Client: Which surface of the target does this nanobody cover?

Consultant: A mostly helical face of the J domain of the co-chaperone protein HscB homolog from Shewanella sp., where hydrophobic side chains lie among charged ones. All structures and binding outcomes here are computed, and none come from measurement.

Client: Here is the target: NYFELFKFSPAFDIDTAVLAERYRELQRAVHPDKFAHDTEQQKLLSVQRTAQVNDGYQTLKDPIRRAEHLLSL

And the starting nanobody, our first parent sequence: QVQLVESGGGLVQAGGSLRLSCAASRRSLSIAAMAWFRQAPGKEREFVAKILVGLGLVTYGDSVKGRFTISRDNAEYLVYLQMDSLKPEDTAVYYCAASLSFDAGTGPGDFDYWGQGTQVTVSS

In silico complex, binder last:
């Protein structure tokens, strides 16, 4: 789930400044450029993880989408 | 505090294989990356492999690419280093390390927690 991806316990109240910081860290860490000279599997995974990180951030930063995600767990 | 405990070291002949394991003494949600480093006598710690926790993305040092595989058991919070085609040059103390940051690179200074190390000796 997206809470675990960003290293939060599942809860509605989260520190959004920490969320933004972890998002920047994750974006740098998973960026496909870091894996451009790696196996095709790692390159594909990096693209997939970038999309996952972006969607997770948009979900958790929005209180409505965050609540919907929390209830789906 | 998170403590890391390595196991699986030992003596092996050149061309052989070993699998190292690293377990946290207690679960930590804040660990973002885990890595293996190694240190031969008289040398600085050398980066071996890193895995991003929860993401499965891996990075290898040039000297071990194609021979070593880092993996993680999500259910047990264990990290493994499968070492194949071992050479005498792989002889070292192998350390498990963990970082609280996804931005951890390949330098030892990027890692916050360290295990005690396990000896790997590859005989010719």
């Amino acid at each position: 789930n997206y809470f675990e991806l960003f290293k939060f316990s599942p809860a509605f109240d989260i520190d959004t400044a920490v969320l933004a910081e972890r998002y920047r860290e994750l974006q740098r860490a998973v960026h496909p450029d870091k894996f451009a000279h790696d196996t095709e599997q790692q390159k594909l995974l990096s693209v997939q993880r970038t999309a996952q990180v972006n969607d997770g951030y948009q979900t958790l930063k929005d209180p409505i989408r965050r609540a919907e995600h929390l209830l789906s767990l | 505090q998170v403590q890391l405990v390595e196991s699986g070291g030992g003596l092996v002949q050149a061309g052989g294989s070993l699998r190292l394991s690293c377990a946290a003494s207690r679960r930590s949600l804040s660990i973002a990356a885990m890595a293996w480093f190694r240190q031969a006598p008289g040398k600085e710690r050398e980066f071996v492999a890193k895995i991003l926790v929860g993401l499965g993305l891996v990075t290898y040092g040039d000297s071990v690419k194609g021979r070593f595989t880092i993996s993680r058991d999500n259910a047990e919070y264990l990290v493994y280093l499968q070492m194949d085609s071992l050479k005498p040059e792989d002889t070292a103390v192998y350390y498990c390390a963990a970082s609280l940051s996804f931005d951890a690179g390949t330098g030892p200074g990027d890692f916050d927690y360290w295990g005690q190390g396990t000896q790997v000796t590859v005989s010719s």

Numbering runs sequentially along each chain, with no antibody scheme. How do the two meet?

Consultant: In CDR1, the binder's I31 makes a backbone hydrogen bond to the target's K7. In CDR2, L52, L55 and L57 cover the area around the target's A29, V30 and R49. In CDR3, F102 and D103 sit by the target's E25. Mutations always refer to the binder.

Client: Will the target be bound less tightly after G54T, L55I and D103Q?

Consultant: Yes, far less tightly, by prediction. In the parent, G54 grazes the target's R49, L55 rests on L5, V30 and R49, and D103 forms a salt bridge with R28. The variant has no reliable pose. Branched side chains may crowd CDR2, and glutamine lacks the charge for that bridge, but these effects cannot be separated.

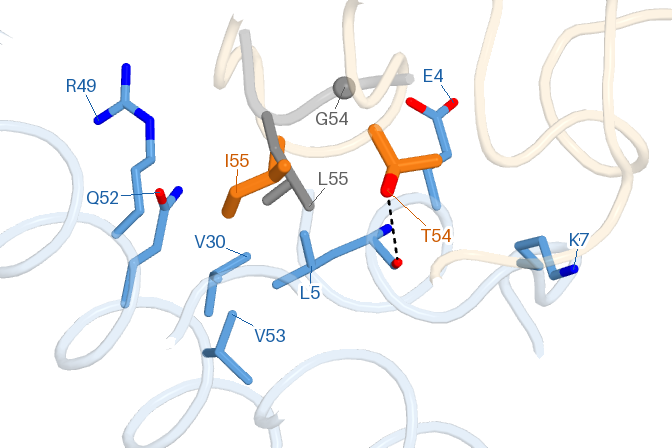
L55I and G54T near the target's L5, V30 and R49, with old side chains gray, new ones orange and target residues blue. These views use one predicted model apiece and draw its polar contacts as dashes; the text goes by what most predictions agree on, which may be fewer bonds.

Client: Do G54N and L55P favour binding or disfavour it?

Consultant: They strongly disfavour it in the model, which finds no convincing complex. The backbone of L55 hydrogen-bonds to the target's R49. Proline restricts the backbone and asparagine replaces a flexible glycine, so the loop may lose the shape that bond needs.

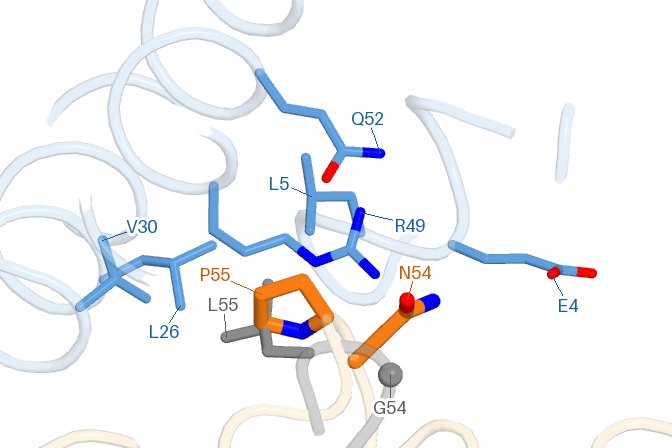
L55P and G54N by the target's L5, V30 and R49.

Client: Is L29F with M34I a neutral change as far as binding goes?

Consultant: Yes, it is predicted to be neutral, so the parent stays. L29 in CDR1 brushes the target's K7 and S9, and phenylalanine adds only a faint touch on F8. Binder position 34 makes no lasting contact either way. L55 also picks up the target's L26, with no apparent benefit.

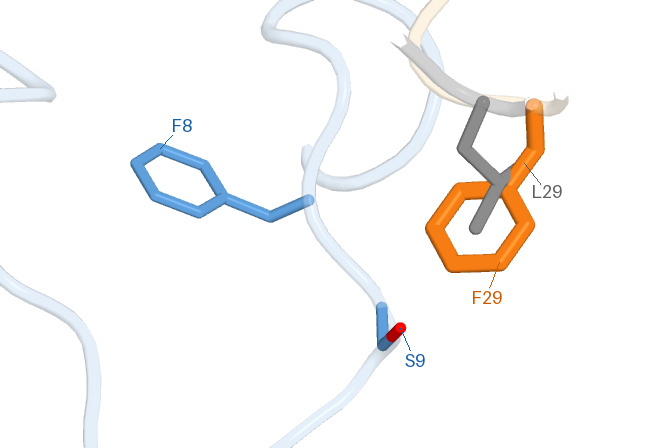
L29F beside the target's F8 and S9.

Client: Do L52N, L55T and F102M do anything to binding at all?

Consultant: Yes, they weaken predicted binding greatly, leaving no dependable pose. L52 lies against the target's A29, L55 against L5 and V30, and F102 against K7, E25 and L26. Two leucines turn polar and a flat ring becomes a flexible chain, which plausibly costs hydrophobic packing in both loops.

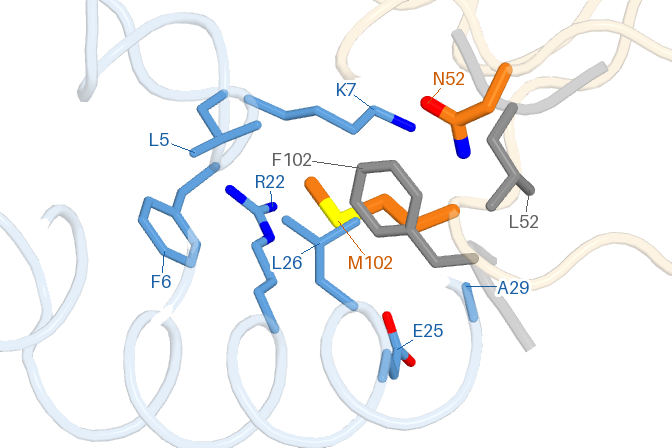
F102M and L52N near the target's K7, E25, L26 and A29.

Client: Do V53D, L55Q and D103Y reduce the binder's affinity?

Consultant: Yes, computed affinity drops sharply, and the binder cannot be placed with confidence. V53 only skims the target's K7. Aspartate there and glutamine at 55 make a greasy loop much more polar, while tyrosine at 103 cannot keep the salt bridge to the target's R28. Any of these could contribute.

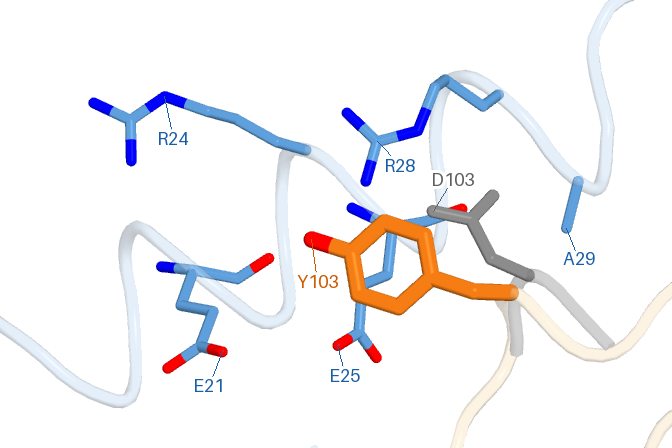
D103Y laid onto the parent's pose, near the target's E25 and R28.

Client: Will the target be held less tightly after I31D and F102D?

Consultant: Yes, the expected loss is large, with no settled pose. I31 bonds to the target's K7 through backbone, which aspartate could in principle retain. F102D looks more suspect, because it removes a ring from the target's L26 and brings negative charge toward E25.

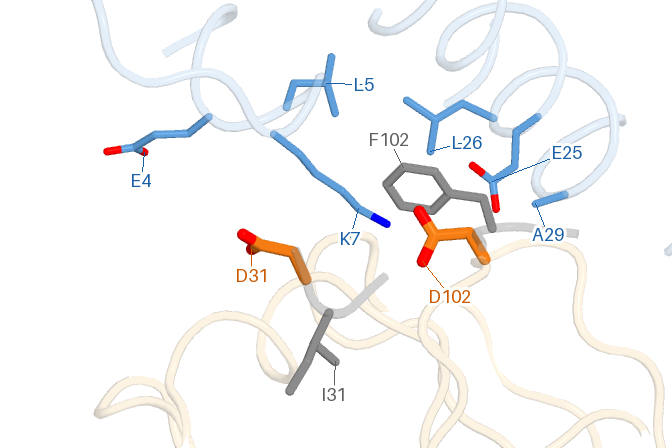
F102D and I31D near the target's K7, E25 and L26.

Client: Do L55Y and S101A work for binding or against it?

Consultant: Heavily against it, the prediction says, and no trustworthy pose emerges. S101 makes only a glancing contact with the target's E25, so alanine seems to sacrifice little. Tyrosine may struggle to accommodate its hydroxyl where leucine meets the target's L5 and V30, though it is not tested alone.

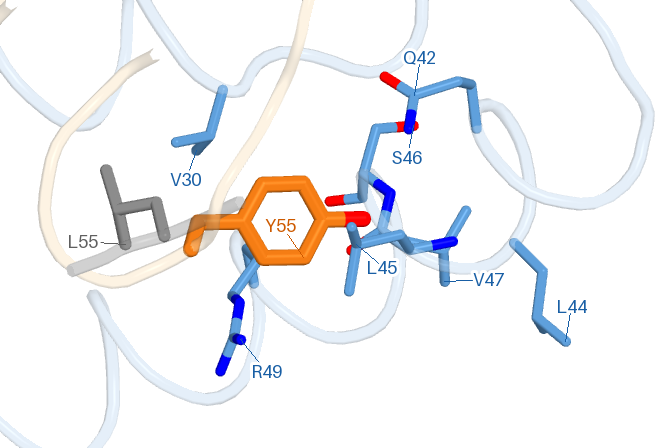
L55Y laid onto the parent's pose, with the target's V30, L45 and R49.

Client: Are L52F, S101V and F102N neutral together?

Consultant: No, they are predicted to be very detrimental, and the pose becomes uncertain. Phenylalanine may be too bulky where L52 meets the target's A29. Valine removes a polar group near the target's E25, and asparagine offers little of the surface that F102 lays across K7 and L26.

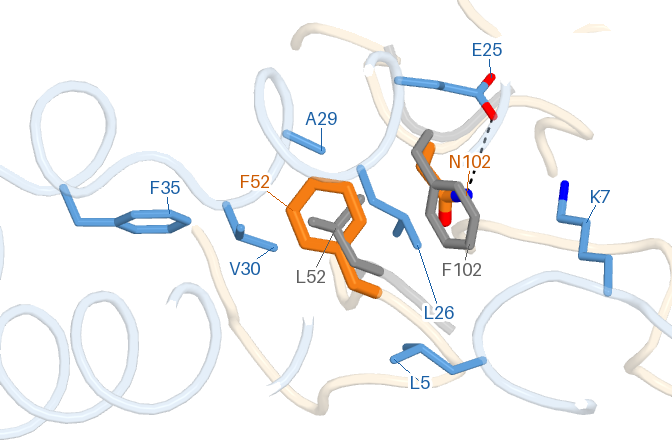
F102N and L52F near the target's K7, L26 and A29.

Client: Do L55G and L57V have any effect on binding?

Consultant: Yes, modelled binding is much weaker, with no credible pose. L57 nestles among the target's V30, F35, L45, S46 and R49, next to the patch under L55. Shortening one leucine and removing the other's side chain probably leaves this surface poorly filled.

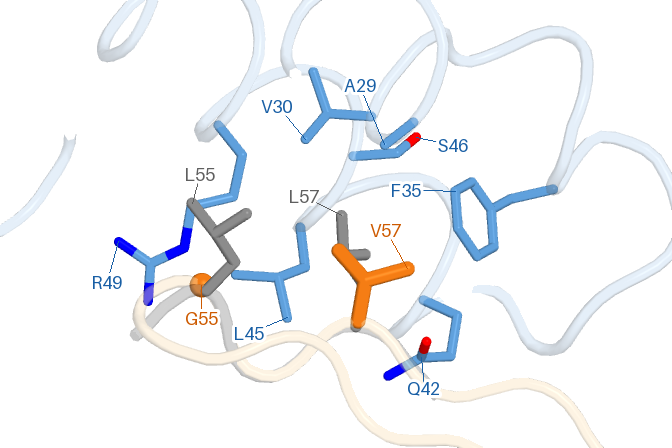
L57V and L55G laid onto the parent's pose, by the target's V30, F35, L45 and R49.

Client: Do S30G, I31E and L55F lower affinity?

Consultant: No, predicted affinity increases, and this variant becomes the parent sequence. F55 keeps leucine's contacts, including the backbone bond to the target's R49, and extends to L26 and V53. A nonpolar ring seems to fill this patch more fully. E31 retains the backbone bond to the target's K7, which G30 now grazes. The ring is the likeliest explanation, but the three mutations arrive together.

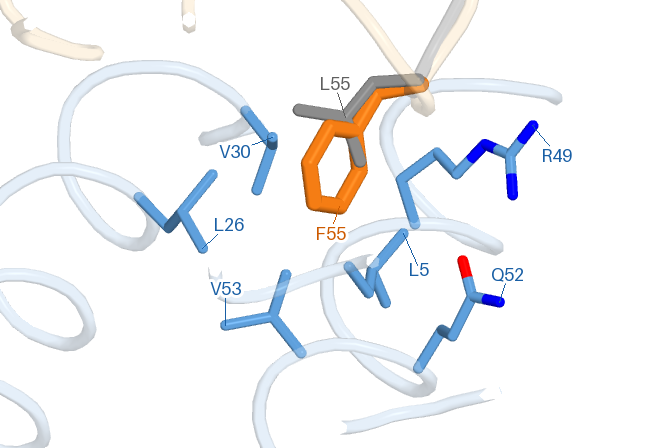
L55F among the target's L5, L26, V30, R49 and V53.

Client: Will the grip be looser after S28N, L52I and S101N?

Consultant: No, it is predicted to be tighter, so all three join the parent. Binder position 28 stays clear of the target, and I52 covers A29 as leucine did. N101 presses against the target's E25, which serine hardly reached, and D103 gains a salt bridge to the target's K34. The gain may therefore come from CDR3.

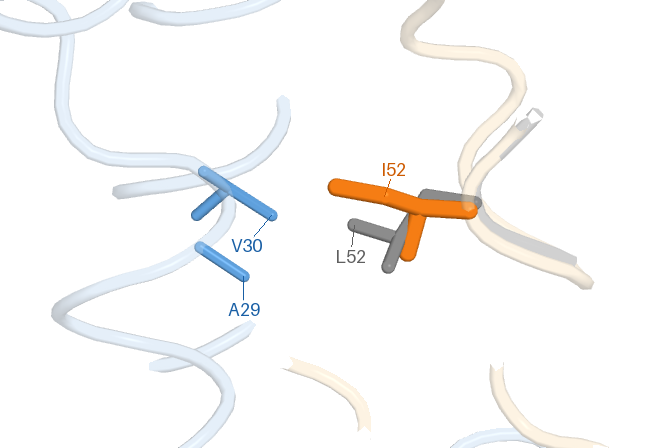
L52I beside the target's A29 and V30.

Client: Do G54R, G56T and D103L favour binding or disfavour it?

Consultant: They disfavour it severely in the prediction, with no clear placement. In this parent, G54 makes a backbone hydrogen bond to the target's R49, and G56 skims Q42 and L45. Side chains here could distort the loop, and arginine might repel R49. Leucine also cannot maintain the salt bridges from D103 to the target's R28 and K34.

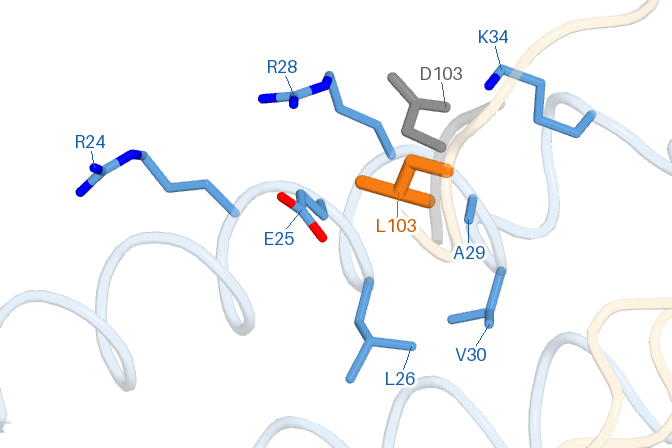
D103L laid onto the parent's pose, near the target's E25, R28 and K34.

Client: Is G54K with F55L a neutral change?

Consultant: No, the computed penalty is large. K54 loses glycine's bond to the target's R49 and just reaches E4. L55 keeps the target's L5 and R49 but lets go of L26, V30 and V53. The binder's backbone bond to K7 passes from E31 to L100, and the bridge from D103 to the target's K34 disappears, suggesting that the whole binder shifts.

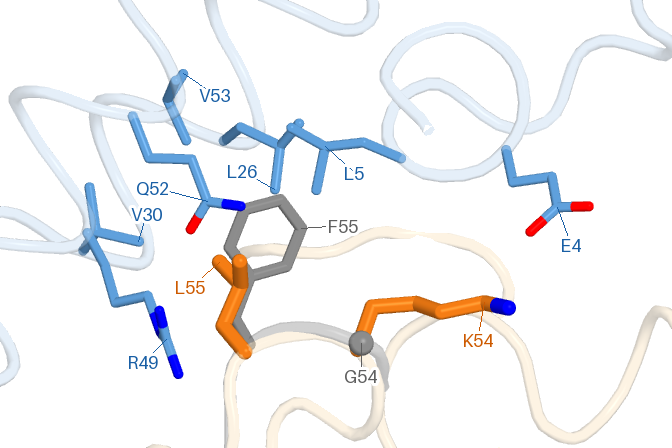
F55L and G54K near the target's E4, L5, V30 and R49.

Client: Do L29F and N101K do anything to binding?

Consultant: Yes, they strengthen it in the model, and both are carried forward. K101 still lies against the target's E25 and now forms salt bridges with E21 and E25, a natural match for this acidic stretch of helix. That seems to outweigh D103 losing the target's K34 and sitting close to the like-charged E25. Position 29 has no steady contact before or after, so lysine is the probable cause.

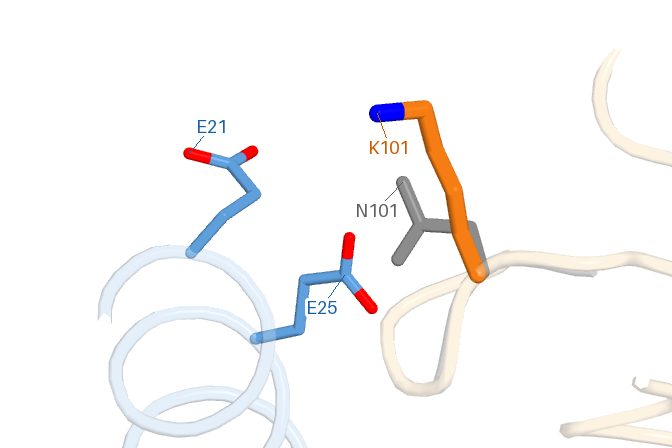
N101K with the target's E21 and E25.

Client: Do E31I, G54K and F55L reduce affinity?

Consultant: Yes, expected affinity falls a long way. Again K54 gives up the bond to the target's R49, and L55 retreats to L5 and R49. I31 loses hold of the target's K7, which bonds instead to the backbone of G30 and L100, while F102 leaves the target's R22. Lysine at 101 evidently does not compensate.

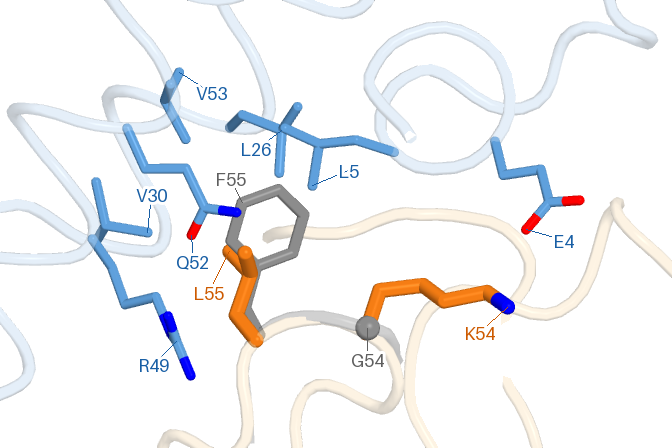
F55L and G54K with the target's E4, L26, R49 and V53.

Client: Will the target be bound less tightly after G30E, I52W and F55M?

Consultant: Yes, much less tightly as modelled, and no firm pose remains. Glutamate adds bulk where G30 brushes the target's K7, and tryptophan may not fit where I52 meets A29. Methionine is hydrophobic but lacks the broad face that F55 spreads from the target's L5 to V53.

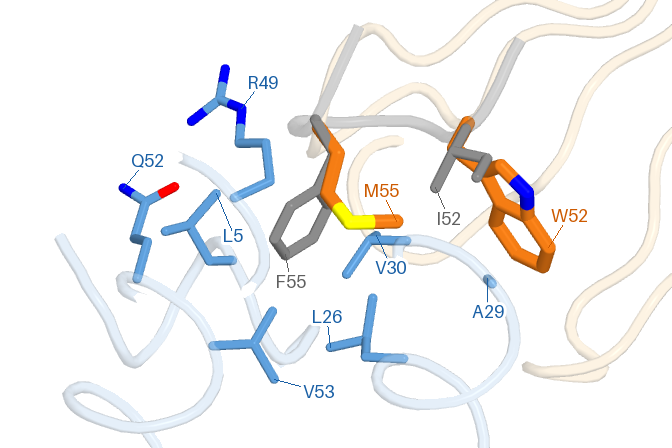
F55M and I52W laid onto the parent's pose, near the target's L5, A29, V30 and V53.

Client: Do F55L, L57I and K101R help binding or hinder it?

Consultant: They hinder predicted binding badly. L55 touches only the target's L5, and I57 keeps V30 and R49 but loses F35, L45 and S46. The backbone bonds from G54 to the target's R49 and from V58 to Q42 also go. R101 preserves the salt bridges to E21 and E25, though it approaches the target's positive R28. The damage appears to lie mainly in CDR2.

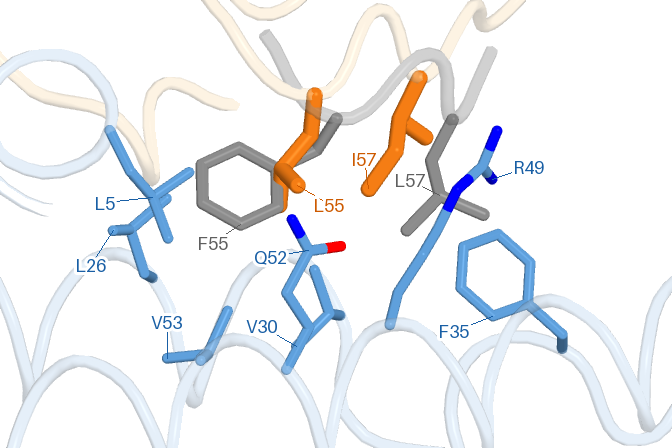
F55L and L57I by the target's L5, V30, F35 and R49.

Client: Which design comes out best overall?

Consultant: The one carrying S28N, L29F, S30G, I31E, L52I, L55F and S101K. Its predicted binding is far better than the starting design's, and its interface is modelled with confidence.

Its sequence is: QVQLVESGGGLVQAGGSLRLSCAASRRNFGEAAMAWFRQAPGKEREFVAKIIVGFGLVTYGDSVKGRFTISRDNAEYLVYLQMDSLKPEDTAVYYCAASLKFDAGTGPGDFDYWGQGTQVTVSS

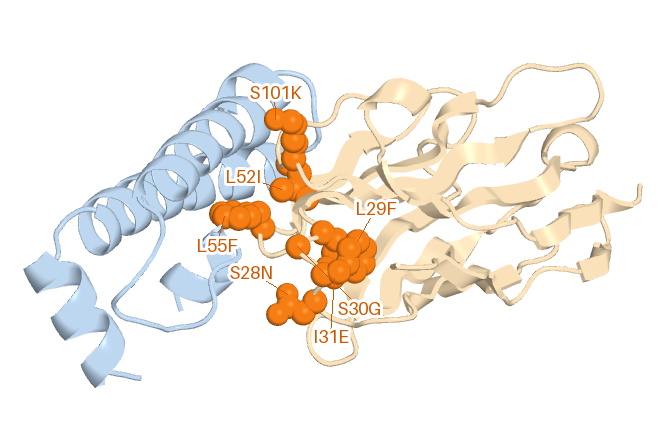
The final complex, with the target pale blue, the binder pale orange and side chains that differ from the start as orange spheres.

Client: So what does this target want from a binder?

Consultant: The predictions favour a hydrophobic CDR2, with phenylalanine at 55 over the target's L5, L26, V30 and V53, leucine at 57 reaching F35 and L45, and a medium aliphatic side chain at 52 on A29. Glycine at 54 goes with a loop whose backbone bonds to the target's R49 and Q42. In CDR3, they favour lysine at 101 for the target's E21 and E25, phenylalanine at 102 across K7, R22, E25 and L26, and aspartate at 103 for R28. CDR1 holds the target's K7 through backbone and seems more tolerant.

They argue against smaller or polar residues at 55, bulky rings at 52, and replacing G54, L57, F102 or D103. Since every variant combines mutations, each of these preferences remains an inference.